# Reading a minibinder interface on ANASTE_01665

The target is the nucleoid-associated protein ANASTE_01665 from Anaerofustis stercorihominis: MAKGRMNGMGGGNMQGMMKQMQKMQADMERMQKELEETNYEATSGGGAVKAVVSGEKLVQSIEVDPDMLKEEDAEIICDMIAAAVNEALNKASSDANSKMGSLTGGLGGLNIPGL

The starting design is a minibinder of 94 residues: MLSREEREREKERIRREFDREQDAKIRRIEEFLRRMLARMFADELRAFGYSPEDIERIARNAASYQDGIDRVLAVLRANVAGMRAELDAELDAD

Predicted complex (target, then binder):
């Protein structure tokens, strides 16, 4: 009697939870592929440097205005490269967080203040 | 005031100084880019631990960053060559 009651309740809840977890994992895998194929760009130095990165955090390109290359010290150019790359990476992180929040909307509905 | 020989020596000096300055700048930018790659690699190792899948993914990403850096350096060297050609044209114009 007790064993059968536990099996009846546990089996039904466990199977439903496993399906929900499998769907969430599939949705996350699909989102990961979408993010990997997305490029993010940012500029620095008023457009003198442009960086493009992927959602995998791969540097796709860096373009430096030839006039800036001629006129500025290497340290300034490097600071602007870092700024453009970091901004592009921040856009990638923001997009991933937005898409993850969309997929985990049920969990986000818990609304955990103070965390 | 300056003789032809003095003008040609001055033009040669300007060219050598340009080449030296741009080569030093490119080398410093290369060093910076490779150190940035090393830092990003170290940050990924700290974030994802030591599983074989994480390590392989991080190594793949590092190789792609190195390829990207090499392409950036090629573009910068091409830009310097264009700037050098403009300098030559200015110095050769009477």
């Amino acid at each position: 009697m007790a064993k059968g009651r536990m099996n009846g309740m546990g089996g039904g809840n466990m199977q439903g939870m496993m399906k929900q977890m499998q769907k969430m994992q599939a949705d996350m895998e699909r989102m990961q592929k979408e993010l990997e194929e997305t490029n993010y760009e940012a500029t620095s130095g008023g457009g003198a440097v442009k960086a493009v990165v992927s959602g995998e955090k791969l540097v796709q390109s860096i373009e430096v205005d030839p006039d800036m290359l001629k006129e500025e010290d290497a340290e300034i150019i490097c600071d602007m490269i870092a700024a453009a790359v970091n901004e592009a990476l921040n856009k990638a992180s923001s997009d991933a967080n937005s898409k993850m929040g969309s997929l985990t909307g049920g969990l986000g509905g818990l609304n955990i203040p103070g965390l | 005031m300056l003789s032809r020989e003095e003008r040609e020596r001055e033009k040669e000096r300007i060219r050598r100084e340009f080449d030296r300055e741009q080569d030093a700048k490119i080398r410093r930018i290369e060093e910076f880019l490779r150190r940035m790659l090393a830092r990003m690699f170290a940050d990924e190792l700290r974030a994802f631990g030591y599983s074989p899948e994480d390590i392989e993914r991080i190594a793949r990403n590092a190789a792609s960053y190195q390829d990207g850096i090499d392409r950036v350096l090629a573009v910068l060297r091409a830009n310097v060559a264009g700037m050098r050609a403009e300098l030559d044209a200015e110095l050769d114009a009477d």

The site on the target runs from a loop at Glu56 to Val59, through a strand carrying Gln60 to Val64, into helical segments that include Pro66, Leu69 and Ala74 to Leu89. It offers hydrophobic side chains, charged groups and exposed backbone, and the binder faces it with two helices.

All structures and outcomes here are computed, with each effect coming from a comparison of predicted interfaces and none from measurement. Each step makes one substitution in the binder and compares it with the reference, the best design so far.

## K25R

Suppose we introduce K25R in the binder's first helix: what happens to binding? Predicted binding falls sharply, and the starting design remains the reference.

Lys25 hydrogen bonds to the backbone of the target's Leu69 and Glu72 and rests against its Ala74. With arginine, no reliable bound arrangement emerges. The charge is the same, so geometry probably matters: a compact ammonium tip may fit among backbone carbonyls where a broad, flat guanidinium cannot.

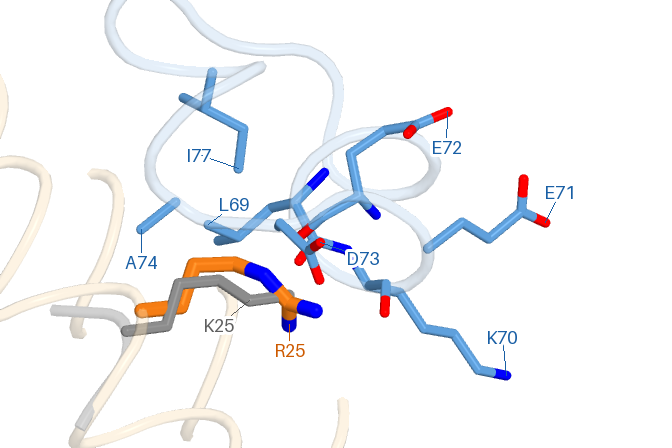
K25R overlaid on the reference pose near the target's Leu69, Glu72 and Ala74, with the old side chain gray, the new one orange and target residues blue. Only one of the repeated predictions is pictured each time, with dashes for its possible hydrogen bonds; the description keeps to bonds found in a majority of the models.

## N61M

Would you keep N61M, in the second helix, or drop it? Keep it, since predicted binding improves. This variant becomes the reference.

Asparagine and methionine both lie against the target's Leu58, but methionine offers a more hydrophobic partner. Contacts also appear elsewhere: the binder's Glu44 meets target Lys57, its Arg60 forms a salt bridge with target Glu56, and its Ser64 hydrogen bonds to the backbone of target Val59. The gain may come from the binder settling more closely along this whole loop.

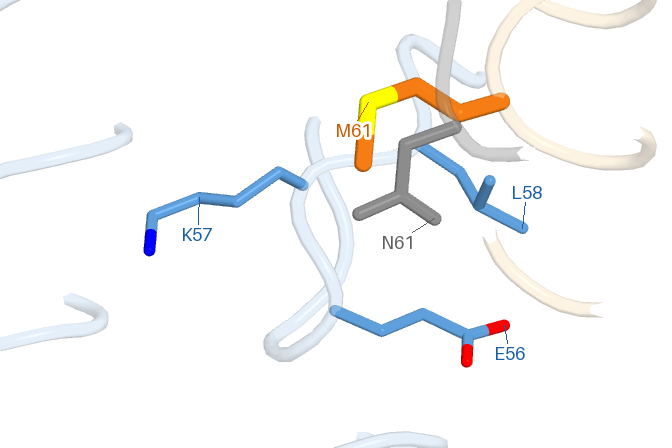
N61M beside the target's Glu56, Lys57 and Leu58.

## P52D

Is the P52D variant a poorer binder than the reference? Yes, it is predicted to be much poorer, and we set it aside.

Pro52, at the start of the binder's second helix, has no consistent contact with the target, yet the aspartate variant cannot be placed with confidence. Contacts do not explain this. Perhaps proline's rigid ring helps set the angle between the helices.

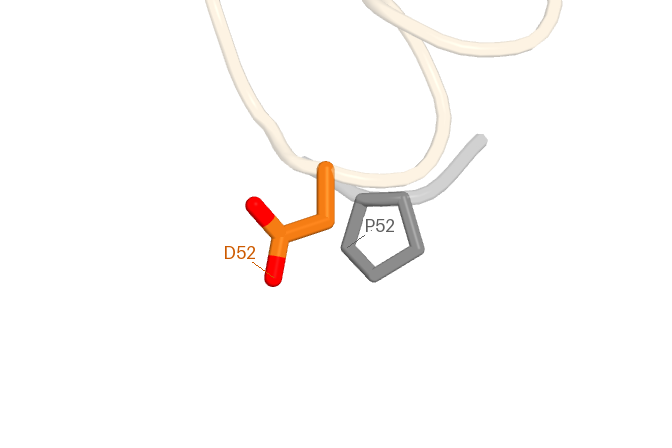
P52D overlaid on the reference pose, with no target residue near enough to be drawn.

## M36H

What does M36H do to affinity for the target? It lowers the predicted affinity greatly, so methionine stays.

From the binder's first helix, Met36 presses against the target's Ala82 and Val85. The histidine variant has no dependable pose. A flexible, nonpolar chain can mould itself to such a surface, whereas a rigid ring with polar nitrogens probably fits badly and finds few hydrogen bonding partners.

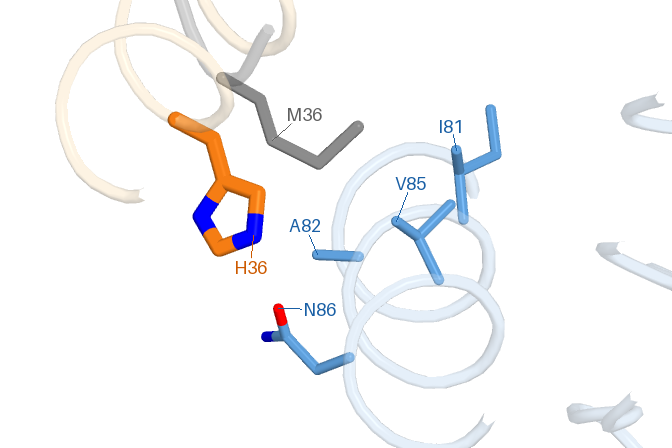
M36H with the target's Ile81, Ala82, Val85 and Asn86.

## Q22M

If we now introduce Q22M in the first helix, how does binding respond? It is predicted to increase, and Met22 joins Met61 in the reference.

The binder's Gln22 has no stable partner, and methionine only grazes the target's Leu69 and Lys70. The binder's Met83 gains a contact with target Pro66. Meanwhile, binder Ile29 leaves target Ala74, binder Asn79 leaves target Leu69, and binder Glu86 loses its salt bridge to target Lys70. Extra nonpolar cover near that leucine may help, but these mixed changes give no clear explanation.

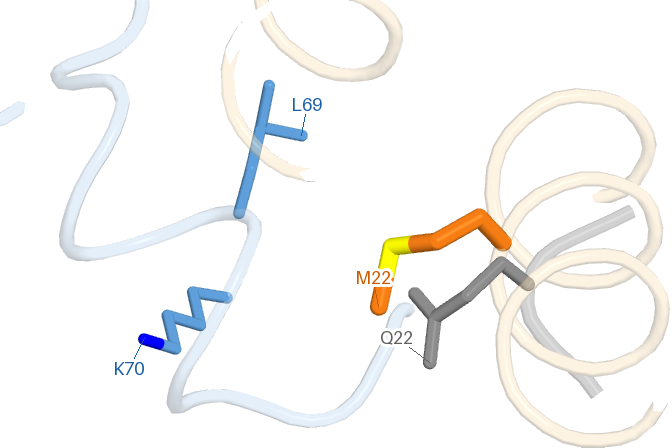
Q22M next to the target's Leu69 and Lys70.

## R71F

Should we keep R71F or let it go? Let it go, because binding suffers in the prediction.

Arg71 reaches from the binder's second helix to hydrogen bond with the backbone of the target's Val59 and Gln60. Phenylalanine merely brushes target Ser61. Its ring has no hydrogen bond donor, so it probably leaves that stretch of backbone without a suitable partner.

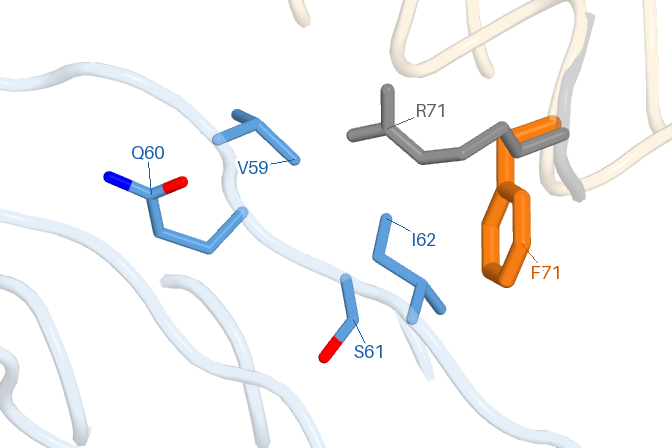
R71F beside the target's Val59, Gln60, Ser61 and Ile62.

## I29M

Does I29M make a weaker binder than the reference? Yes, a far weaker one by prediction, and isoleucine is retained.

Ile29, in the binder's first helix, sits against the target's Ile77 and Cys78. With methionine, the complex no longer has a well-defined pose. Both side chains are hydrophobic, which suggests that this spot selects for shape, preferring the compact branch of isoleucine to a longer, more mobile chain.

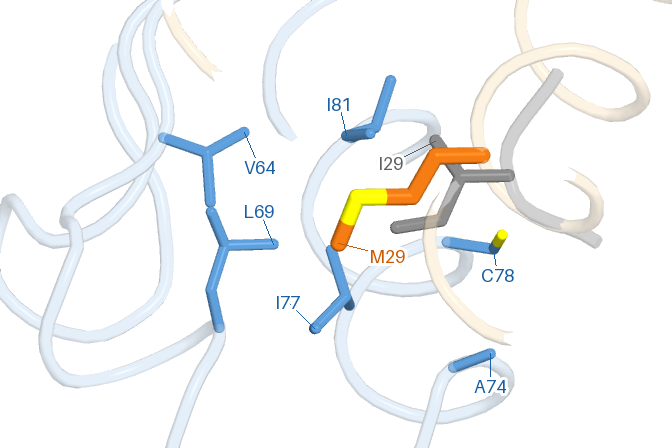
I29M overlaid on the reference pose among target residues including Ala74, Ile77, Cys78 and Ile81.

## R71V

How does R71V affect affinity? The computed affinity drops, and the reference is unchanged.

Valine makes only a glancing contact with the target's Gln60, and arginine's backbone hydrogen bonds are gone. The binder's Met22 picks up a contact with target Lys70, evidently without making up the difference. Valine and phenylalanine differ greatly in size, so their shared inability to donate a side-chain hydrogen bond is the likelier problem.

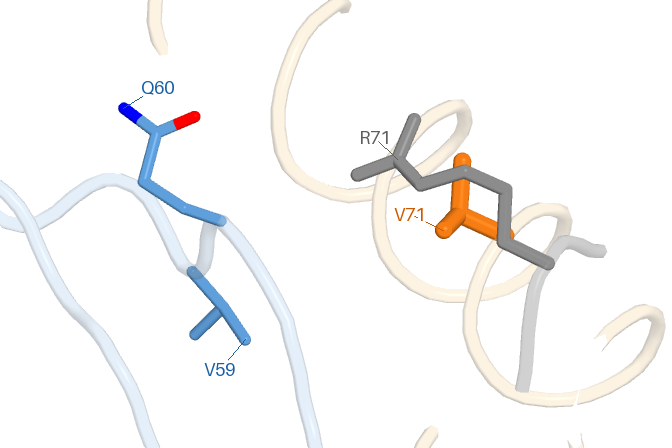
R71V near the target's Val59 and Gln60.

## S64I

Take S64I, in the second helix: what becomes of binding? It is predicted to decrease steeply, so we stay with serine.

Both side chains touch the target's Leu58, but with isoleucine the binder's Glu44 loses contact with target Lys57. The larger, branched group may hold the binder away from the loop. It also lacks a hydroxyl, a possible source of the hydrogen bond to target Val59 that appeared with N61M. A hydrophobic neighbor does not guarantee room for a hydrophobic substitution.

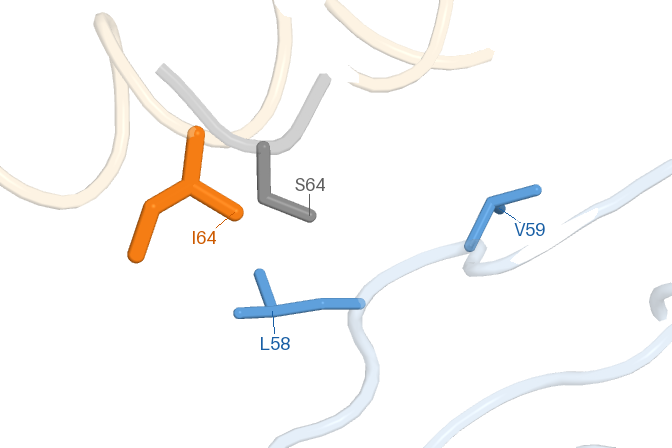
S64I with the target's Leu58 and Val59.

## L76N

Is L76N a substitution to keep or to drop? Drop it, as predicted binding suffers badly.

Leu76, on the binder's second helix, nestles against the target's Val64 and Leu69. The asparagine variant yields no trustworthy pose. Although asparagine has a similar outline, burying its amide against two hydrocarbon side chains would mean shedding water without gaining hydrogen bonds, a plausible reason for the loss.

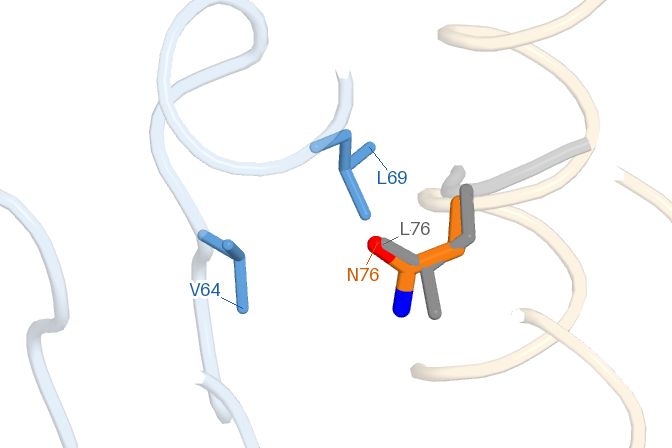
L76N facing the target's Val64 and Leu69.

## K25Q

Is the K25Q variant poorer at binding than the reference? Yes, far poorer in the prediction, so Lys25 stays.

The binder's lysine hydrogen bonds to the backbone of target Leu69 and Glu72 and touches target Ala74, while glutamine leaves the pose uncertain. Glutamine can donate hydrogen bonds, but it is shorter and neutral. Together with K25R, this suggests that the site needs lysine's particular combination of reach, charge and a small tip.

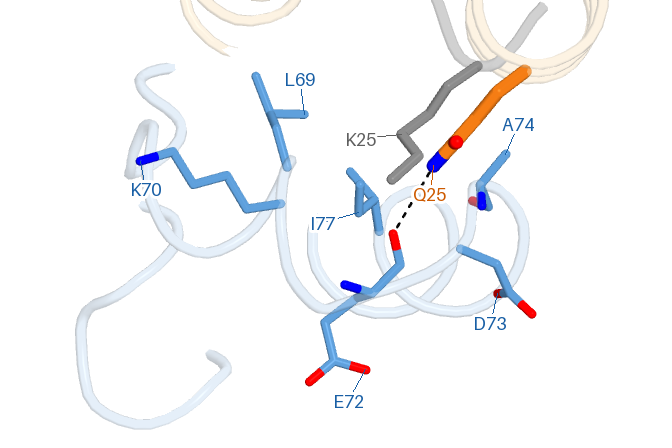
K25Q with target residues including Leu69, Glu72 and Ala74.

## V72L

What does V72L, in the second helix, do to affinity? It lowers the modelled affinity, and valine is kept.

Leucine preserves valine's contact with the target's Ile62, but the binder's Glu44 again parts from target Lys57. One extra carbon may be enough to shift the binder where the fit is already close, disturbing a contact some distance away.

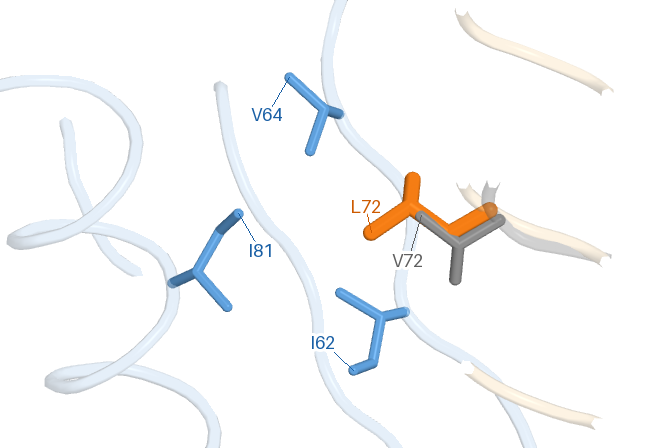
V72L among the target's Ile62, Val64 and Ile81.

## R71M

Suppose we make R71M: where does binding go? Predicted binding goes down a long way, and arginine remains.

Methionine only skims the target's Gln60 and Ser61, replacing neither of arginine's backbone partnerships with target Val59 and Gln60. Length and flexibility are apparently not enough. All three nonpolar replacements point to a need for hydrogen bond donors, though the contacts do not say why methionine fares worst.

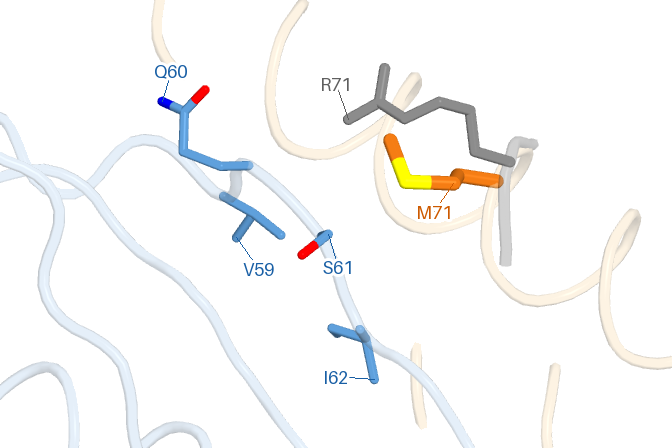
R71M alongside the target's Val59, Gln60, Ser61 and Ile62.

## N79G

Would you hold on to N79G or discard it? Hold on to it, because binding is predicted to improve. The reference now carries Gly79 along with Met22 and Met61.

Asn79, in the binder's second helix, leans on the target's Pro66, which glycine hardly reaches. Elsewhere, binder Met22 now packs against target Leu69, and binder Leu33 and Met36 both gain target Ile81, while binder Met83 loses target Leu69. Glycine usually costs a helix some stability, but removing the side chain here may let the hydrophobic face of the first helix seat more fully.

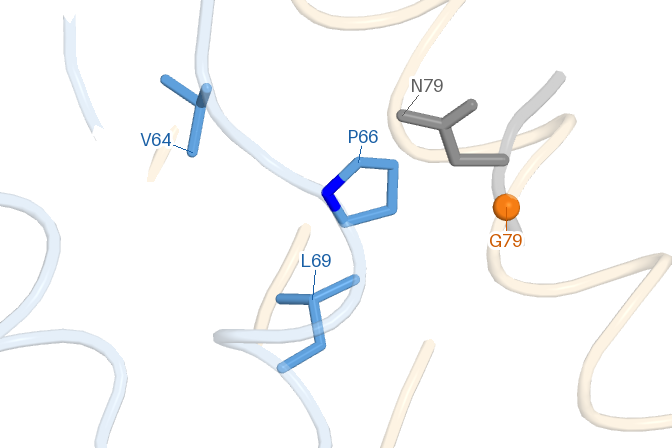
N79G near the target's Val64, Pro66 and Leu69.

## V75Y

Does V75Y bind less well than the reference? Yes, it is expected to, and it is not carried forward.

From the binder's second helix, valine and tyrosine both contact the target's Pro66, and the variant adds a contact between binder Ile26 and target Leu69. The contacts alone do not account for the decline. Aromatic rings often pair well with proline, but this one may be too bulky for the space.

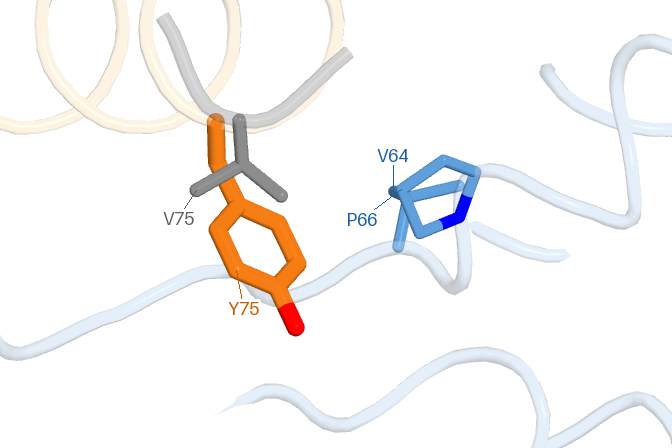
V75Y beside the target's Val64 and Pro66.

## R60Q

What effect does R60Q have on affinity? Predicted affinity falls, so the reference keeps its arginine.

Arg60, in the binder's second helix, forms a salt bridge with the target's Glu56. Glutamine gives this up and makes only faint contact with target Leu58. The binder's Met61 regains contact with that leucine, but this apparently cannot replace the charge pair.

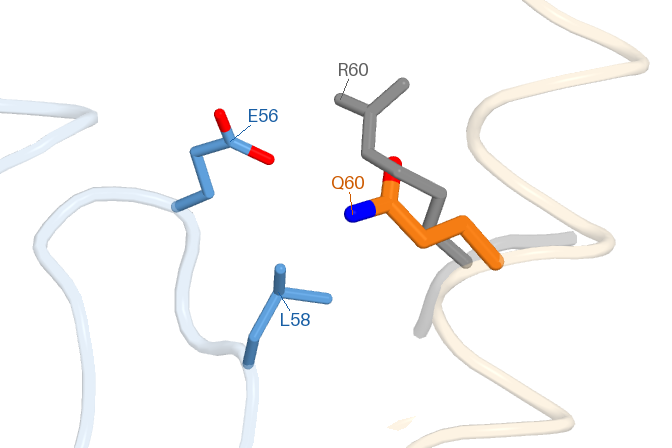
R60Q with the target's Glu56 and Leu58.

## The resulting design

The best design overall combines N61M, Q22M and N79G: MLSREEREREKERIRREFDREMDAKIRRIEEFLRRMLARMFADELRAFGYSPEDIERIARMAASYQDGIDRVLAVLRAGVAGMRAELDAELDAD

It is predicted to bind far better than the starting design, and its modelled interface is a confident one.

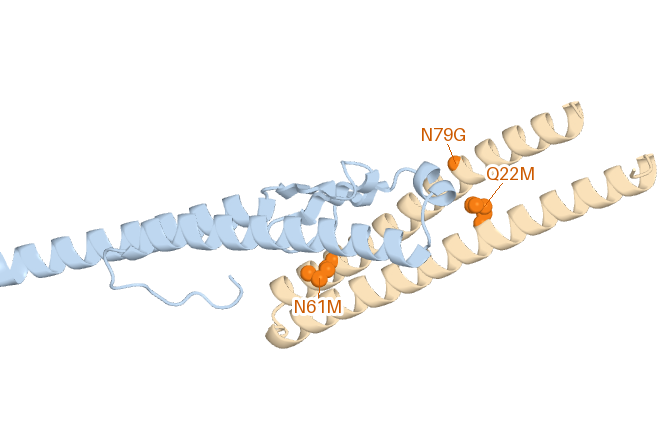
The whole final complex, with the target pale blue, the binder pale orange and the side chains that differ from the start shown as orange spheres.

## What this target asks of a binder

The predictions favor a closely fitted hydrophobic face. On the binder's first helix, Ile29, Phe32, Leu33, Met36 and Met40 cover the target's helix from Ile77 to Leu89, and Met22 reaches target Leu69. On the second, Val72, Val75, Leu76 and Met83 follow the target from Ile62 to Lys70, and Met61 lies against the target's loop at Lys57. Of these binder positions, the substitutions tried at 29, 36 and 76 are especially costly.

Around that face, the predictions favor well-placed polar groups. The binder's Lys25 addresses the backbone of target Leu69 and Glu72, and its Ser64 and Tyr65 address that of target Val59 and Lys57. Binder Arg28, Glu44 and Arg60 pair with target Glu75, Lys57 and Glu56, respectively. Arginine is also preferred at binder position 71, although its backbone hydrogen bonds are not among the final design's main contacts.

Finally, the predictions favor small side chains at binder positions 64, 72, 75 and 79, and proline over aspartate at 52. They argue against putting polar groups into the hydrophobic face, trading away hydrogen bond donors or charge pairs, and assuming that a similar residue, such as arginine for lysine or methionine for isoleucine, will fit the same place.